Target: D-isomer specific 2-hydroxyacid dehydrogenase catalytic domain-containing protein, from Actinomycetota.

Target sequence: MSVVAYAPDLIDRSKLSAAAPELRFVNRPGDLAAAAVGAELVVVDLARPGVLEVLAEVTAVARVIGFGSHVDRATLEQADAAGCEAMPRSQFFRSLGELLSP

Starting nanobody binder, numbered sequentially along its chain: EVQVVESGGGLVQPGGSLRLSCAASGFTSGIRELSMAWYRQAPGNQHERVAIIIGESKTLYPDSVKGRFTISRDNAKNTGYLQMNSLKSEDTAVYYCARRVMSRRGRPPEDYWGQGTQVTVSS

Predicted complex (target, then binder):
Amino acid sequence: MSVVAYAPDLIDRSKLSAAAPELRFVNRPGDLAAAAVGAELVVVDLARPGVLEVLAEVTAVARVIGFGSHVDRATLEQADAAGCEAMPRSQFFRSLGELLSP
Amino acid sequence: EVQVVESGGGLVQPGGSLRLSCAASGFTSGIRELSMAWYRQAPGNQHERVAIIIGESKTLYPDSVKGRFTISRDNAKNTGYLQMNSLKSEDTAVYYCARRVMSRRGRPPEDYWGQGTQVTVSS
């Protein structure tokens, strides 16, 4: 399964790489839609500037899972409305192996 | 329910052109289309996406068809098109149209596929 991620936090990247060693990272939210063309799954850190603004374009191309703060309901709801499977950060990393498994 | 129908396939000589159509129906006020894409599959191969149009005008193509294929749409007719020029024997495949829609809040977008239309490039 081909996975693309936008997750700038170095610890998050380490966890993602351990769960999906062939995962590719992008460095900017604006690169997500193009990178998603060949991807089966896109993973995004919803707390980062610029991510919410590109979600509709990315969900038009691929399945998108996003993680954010459980107390930031507005962000999670906005991502959901754009077609992203939004979930709290703790839920995402607890389920990581299942979500990224081929 | 959303229904998708491809048409316009056929037999053509190398170097020739075809225009495929992707007609859709069943879009209600609660359904929002996110993208339309064309895929192809030759026997023994996996699906290859050969064109996608996102929203109104953003288009993407793989290198194998870039410059030869053009995707477009006519929103008034709920119909998309794939113009295929400079066709090669390698383009022989069944071509499928997929319409990606947001149909329900809280659920992922869904793809609706047509039945496929055969394109054969042979002298």

Every structure and every effect on binding below is a computed prediction, not a measurement.

## Variant 1

Binder K58 forms a salt bridge with target E57, binder G106 hydrogen-bonds through its backbone to target D80, and binder G30 has no stable contact. Are G30D, K58L and G106R likely to reinforce the interaction?

Result: No, they are predicted to undermine it, and the starting design remains the running best. The binder's placement becomes uncertain. Leucine cannot form a salt bridge, which may contribute.

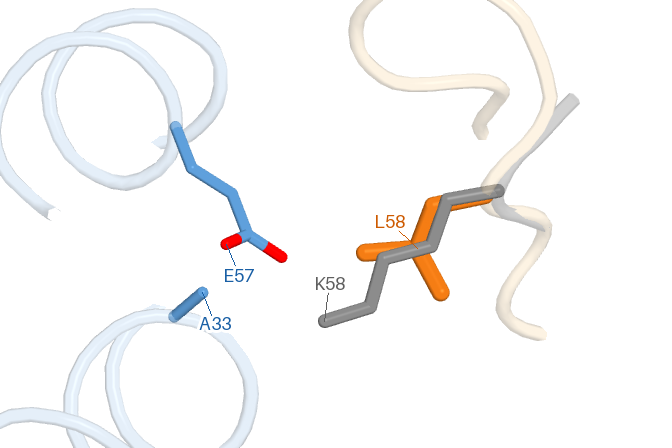
K58L overlaid on the starting pose, with the old side chain gray, the new one orange, and target A33 and E57 blue. Throughout, dashed lines are the polar contacts of just the one model drawn; only those that persist from model to model count as bonds in the text.

## Variant 2

Binder S35 and R100 hydrogen-bond to the target backbone at A60 and T59, respectively, while binder R32 grazes target A81. Are R32L, S35W and R100Q likely to make the binder stickier?

Result: No, it is predicted to be less sticky. No reliable arrangement emerges. Tryptophan may be too bulky for the serine's place, and glutamine too short to keep arginine's bond.

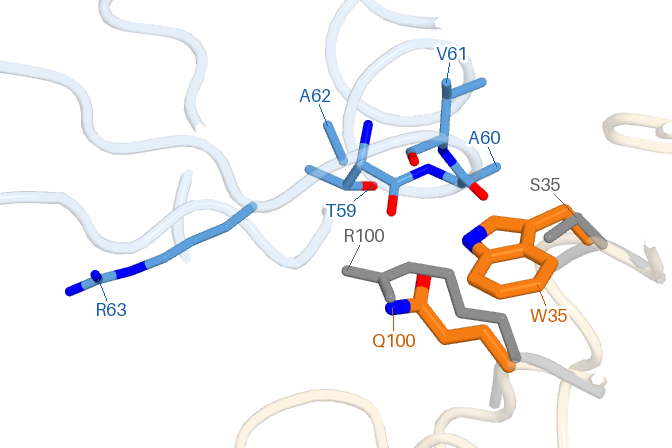
R100Q and S35W overlaid on the starting pose, beside target T59 to R63.

## Variant 3

Binder K58 pairs with target E57, and binder R105 brushes target D80. Do K58H and R105H enhance binding?

Result: No, predicted binding falls. The new contacts are uncertain, but histidine is mostly neutral, so it plausibly suits these acidic neighbors less well.

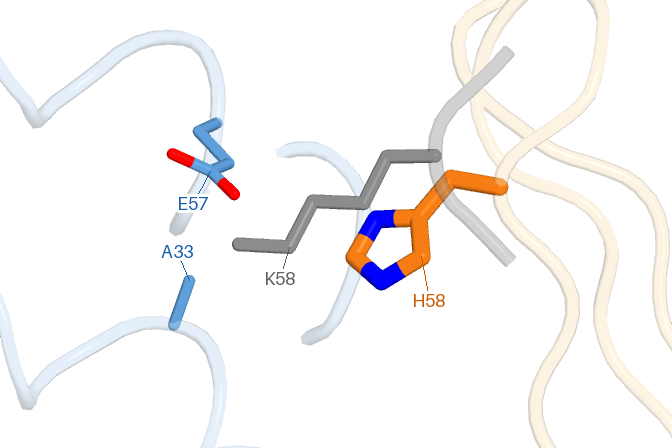
K58H with target A33 and E57.

## Variant 4

Binder L34 and R100 rest against target A60, and binder G106 bonds to target D80. Is the interaction likely to be reinforced by L34W, R100E and G106H?

Result: No, it is expected to weaken. The binder has no dependable placement. Glutamate cannot donate arginine's hydrogen bond to the target backbone, one possible cause among three mutations.

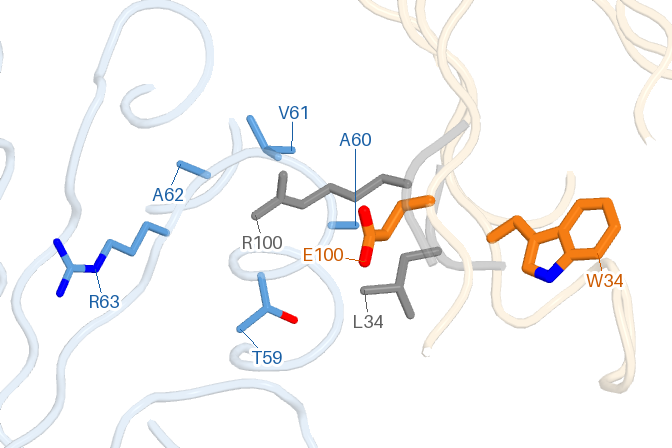
R100E and L34W overlaid on the starting pose, beside target T59 to R63.

## Variant 5

Binder M102 lies against target A82 and G83, binder R105 skims target D80, and binder G30 lacks a lasting partner. Are G30D, M102R and R105G likely to make the binder stickier?

Result: No, it is modelled as less sticky. Its position is unresolved. Charged arginine may fit poorly where methionine covers small, uncharged residues.

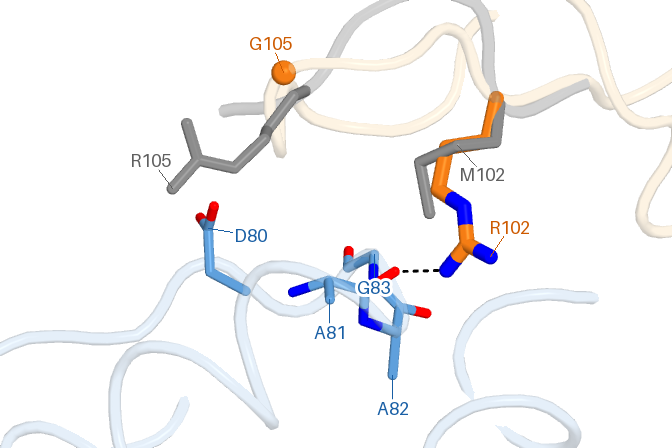
M102R and R105G with target D80 to G83.

## Variant 6

Binder L34 and R100 contact target A60, while binder P109 sits on target G83. Do L34V, R100W and P109N enhance binding?

Result: No, they reduce predicted binding. The complex is too uncertain to inspect, though valine has less reach than leucine, and losing proline may loosen the binder's CDR3 loop.

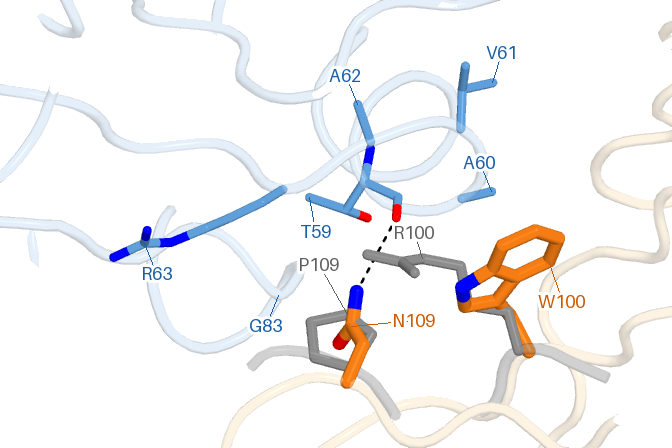
R100W and P109N with target T59 to R63 and G83.

## Variant 7

Binder R100, G106 and P109 engage target T59, D80 and G83, respectively. Are R100W, G106N and P109Q likely to reinforce the interaction?

Result: No, the prediction is a weaker interaction. No clear binding mode appears, perhaps because three CDR3 contact points change together.

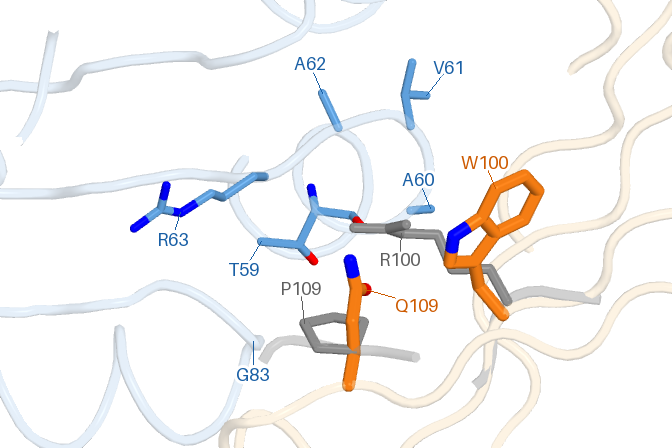
R100W and P109Q overlaid on the starting pose, beside target T59 to R63 and G83.

## Variant 8

Binder S35 hydrogen-bonds to target A60, and binder G106 to target D80. Are S35I and G106R likely to make the binder stickier?

Result: No, it is expected to be less sticky. Its placement is doubtful. Isoleucine lacks serine's hydroxyl, and arginine may disfavor a backbone shape that glycine allows.

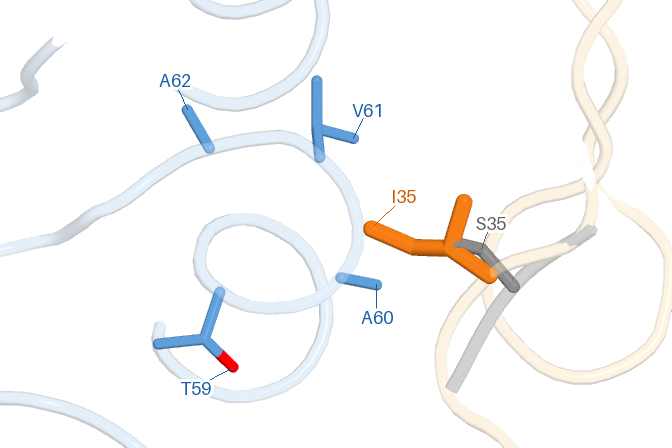
S35I overlaid on the starting pose, beside target T59 to A62.

## Variant 9

Binder L60 and R105 lightly touch target V37 and D80, respectively, while binder R100 bonds to target T59. Do L60H, R100L and R105Y enhance binding?

Result: No, computed binding declines. The new contacts cannot be trusted. Every replacement of binder R100 so far accompanies a loss, suggesting that its long hydrogen-bond donor matters, though it never changes alone.

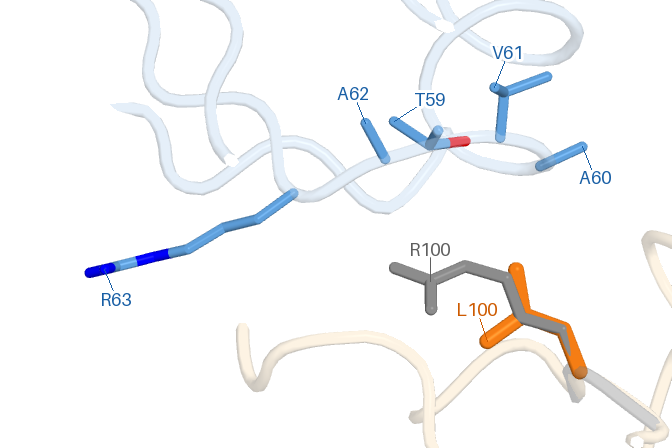
R100L overlaid on the starting pose, beside target T59 to R63.

## Variant 10

Binder P108 leans on target E85, whereas binder R104 has no consistent contact. Are R104S and P108N likely to reinforce the interaction?

Result: Yes, it is predicted to strengthen, and this variant becomes the running best. Binder S104 stays unengaged, and N108 only grazes target E85. Elsewhere, binder R49 gains a hydrogen bond to the backbone of target V61, and binder I52 settles against that valine. The pair of mutations may act indirectly, by adjusting how the binder sits.

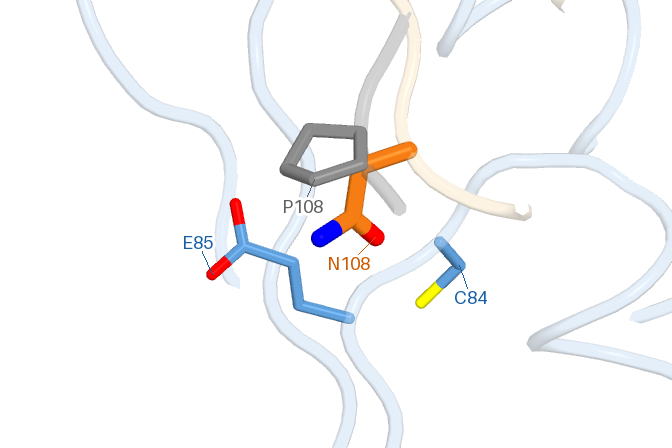
P108N with target C84 and E85.

## Variant 11

Binder R32 and R105 now lack stable contacts, and binder N108 brushes target E85. Are R32E, R105S and N108R likely to make the binder stickier?

Result: No, predicted binding is about the same, so the running best stands. Binder R108 forms a salt bridge with target D80 and lies against target E85, while binder R49 adds packing with target V61. The cost of taking charges out of water may offset these gains.

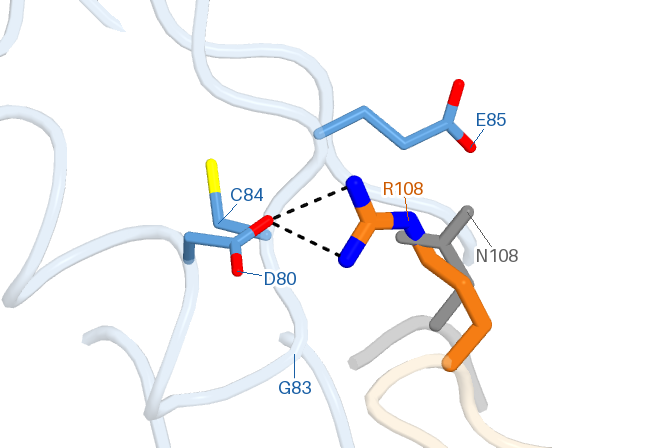
N108R with target D80 and G83 to E85.

## Variant 12

Binder K58 pairs with target E57, binder R107 skims target D80 and G83, and binder P109 rests on that glycine. Do K58R, R107S and P109Y enhance binding?

Result: No, predicted binding drops sharply. The binder cannot be reliably placed. K58R preserves charge, so side-chain shape, the lost charge at binder position 107 or the lost proline may be responsible.

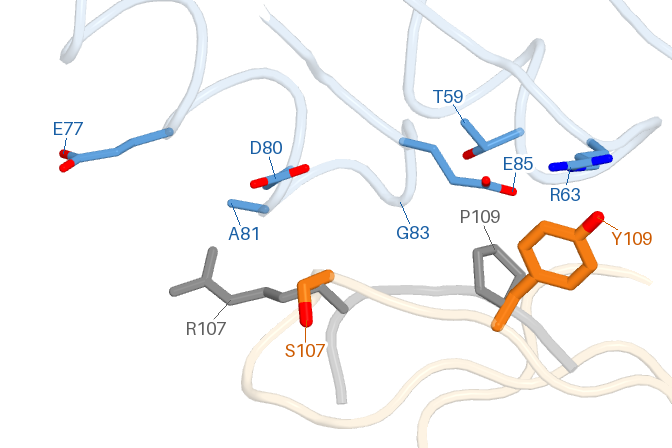
P109Y and R107S overlaid on the running best's pose, near target E77, D80 and G83.

## Variant 13

Binder R32 has no regular partner, and binder N108 only just reaches target E85. Are R32E and N108R likely to reinforce the interaction?

Result: No, it is predicted to stay much as it is, and neither mutation is kept. The contacts gained in variant 11 return, including the salt bridge to target D80, but binder M102 loses target A82. An extra salt bridge need not bring a net gain.

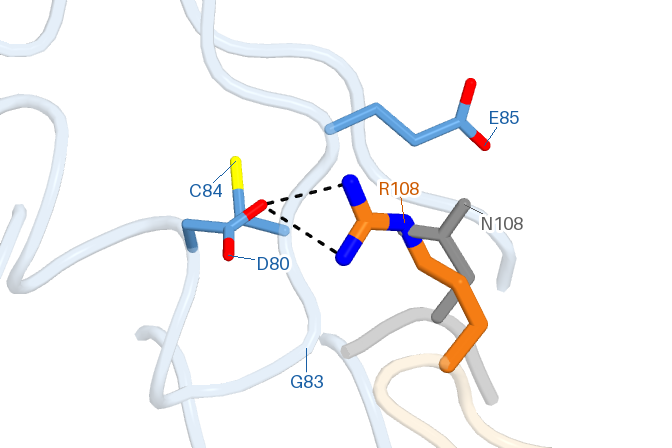
N108R beside target D80 and G83 to E85.

## Variant 14

Binder R100 now hydrogen-bonds to the target backbone at T59 and A62, while binder P109 covers target G83. Are R100Y and P109N likely to make the binder stickier?

Result: No, it is predicted to be far less sticky. No convincing complex emerges. Tyrosine probably cannot reproduce arginine's bonding, and asparagine lacks proline's rigidity.

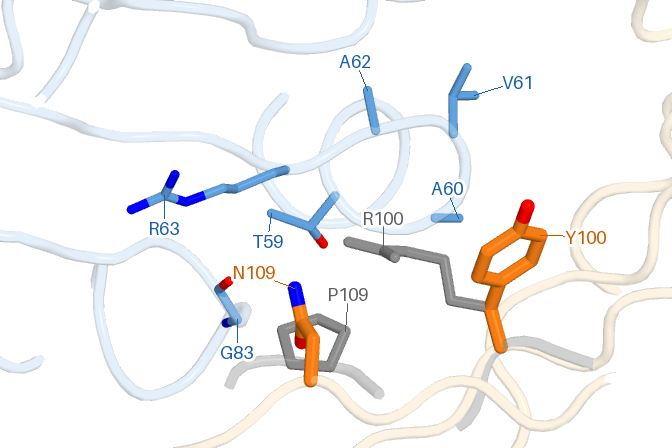
R100Y and P109N overlaid on the running best's pose, beside target T59 to R63 and G83.

## Variant 15

Binder L60 nestles against target V37, and binder M102 against target A82 and G83. Do L60K and M102D enhance binding?

Result: No, they greatly reduce computed binding. The bound geometry is unclear, but both mutations put charges against largely nonpolar surface, which is probably costly.

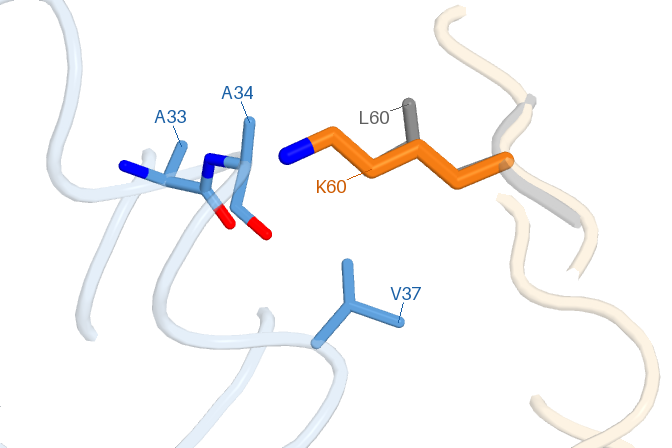
L60K overlaid on the running best's pose, beside target A33, A34 and V37.

## Variant 16

Binder I54 contacts target V61, binder N108 grazes target E85, and binder G30 has no persistent contact. Are G30D, I54L and N108R likely to reinforce the interaction?

Result: Yes, the modelled interaction strengthens, and all three enter the running best. Binder L54 shifts to target A60, while R108 again pairs with target D80 and touches target E85. Binder R49 adds a bond to the backbone of target A36 and packing with target V61. Binder L60 reaches target A34, though binder M102 loses target A82.

Since the earlier N108R variants bring no gain, leucine's different branching may help seat the binder, but no variant isolates it.

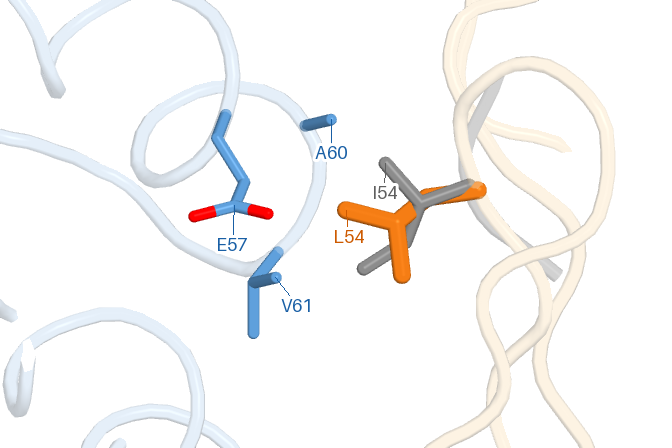
I54L with target E57, A60 and V61.

## Variant 17

Neither R32 nor E110 of the binder holds a stable target contact. Are R32E and E110Y likely to make the binder stickier?

Result: Yes, it is predicted to be far stickier, and both join the running best. Neither new residue steadily touches the target, so direct contacts do not explain the gain. Elsewhere, binder L54 picks up target V61, and binder R107 forms a salt bridge with target E77. A change in loop shape is one possible cause.

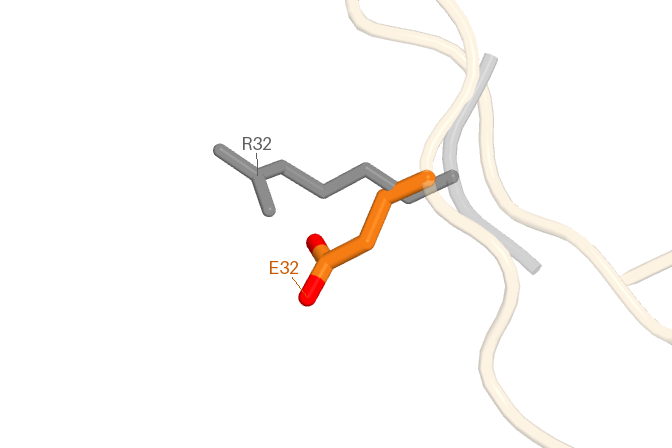
R32E, with no target residue near enough to draw.

## What this target wants

The overall best is variant 17, carrying G30D, R32E, I54L, R104S, P108R (by way of asparagine) and E110Y. It is predicted to bind far better than the start, with a confidently modelled interface.

Final sequence: EVQVVESGGGLVQPGGSLRLSCAASGFTSDIEELSMAWYRQAPGNQHERVAIILGESKTLYPDSVKGRFTISRDNAKNTGYLQMNSLKSEDTAVYYCARRVMSSRGRRPYDYWGQGTQVTVSS

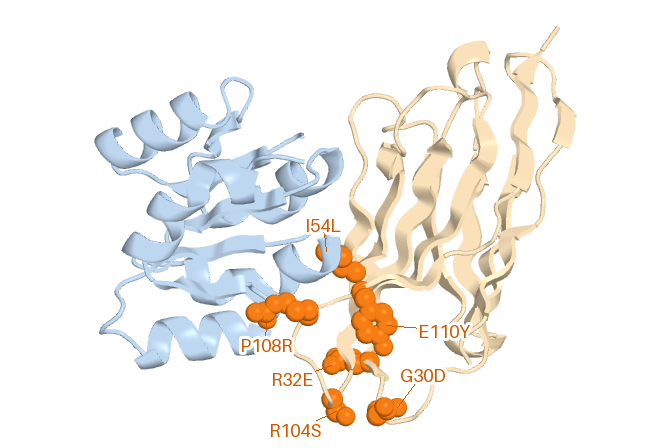
The final complex, with the target pale blue, the binder pale orange, and side chains that differ from the start as orange spheres.

The predictions favor nonpolar side chains over the target's alanines and valines. Binder L34, I52 and L54 cover target A60 and V61, binder L60 and P62 meet the patch around target V37, and binder M102 and P109 rest on target G83.

They also favor hydrogen-bond donors facing the target backbone: a small serine at binder position 35 and long arginines at 49 and 100. Positive side chains suit the acidic sites, with binder K58 at target E57, binder R107 at target E77 and D80, and binder R108 at target D80.

The predictions disfavor charges at binder positions 60 and 102, bulk at 35, and replacing binder K58, R100, G106 or P109, although each warning rests on combined mutations. Loop positions without direct contacts are worth varying, since the largest predicted gain comes from changing two of them.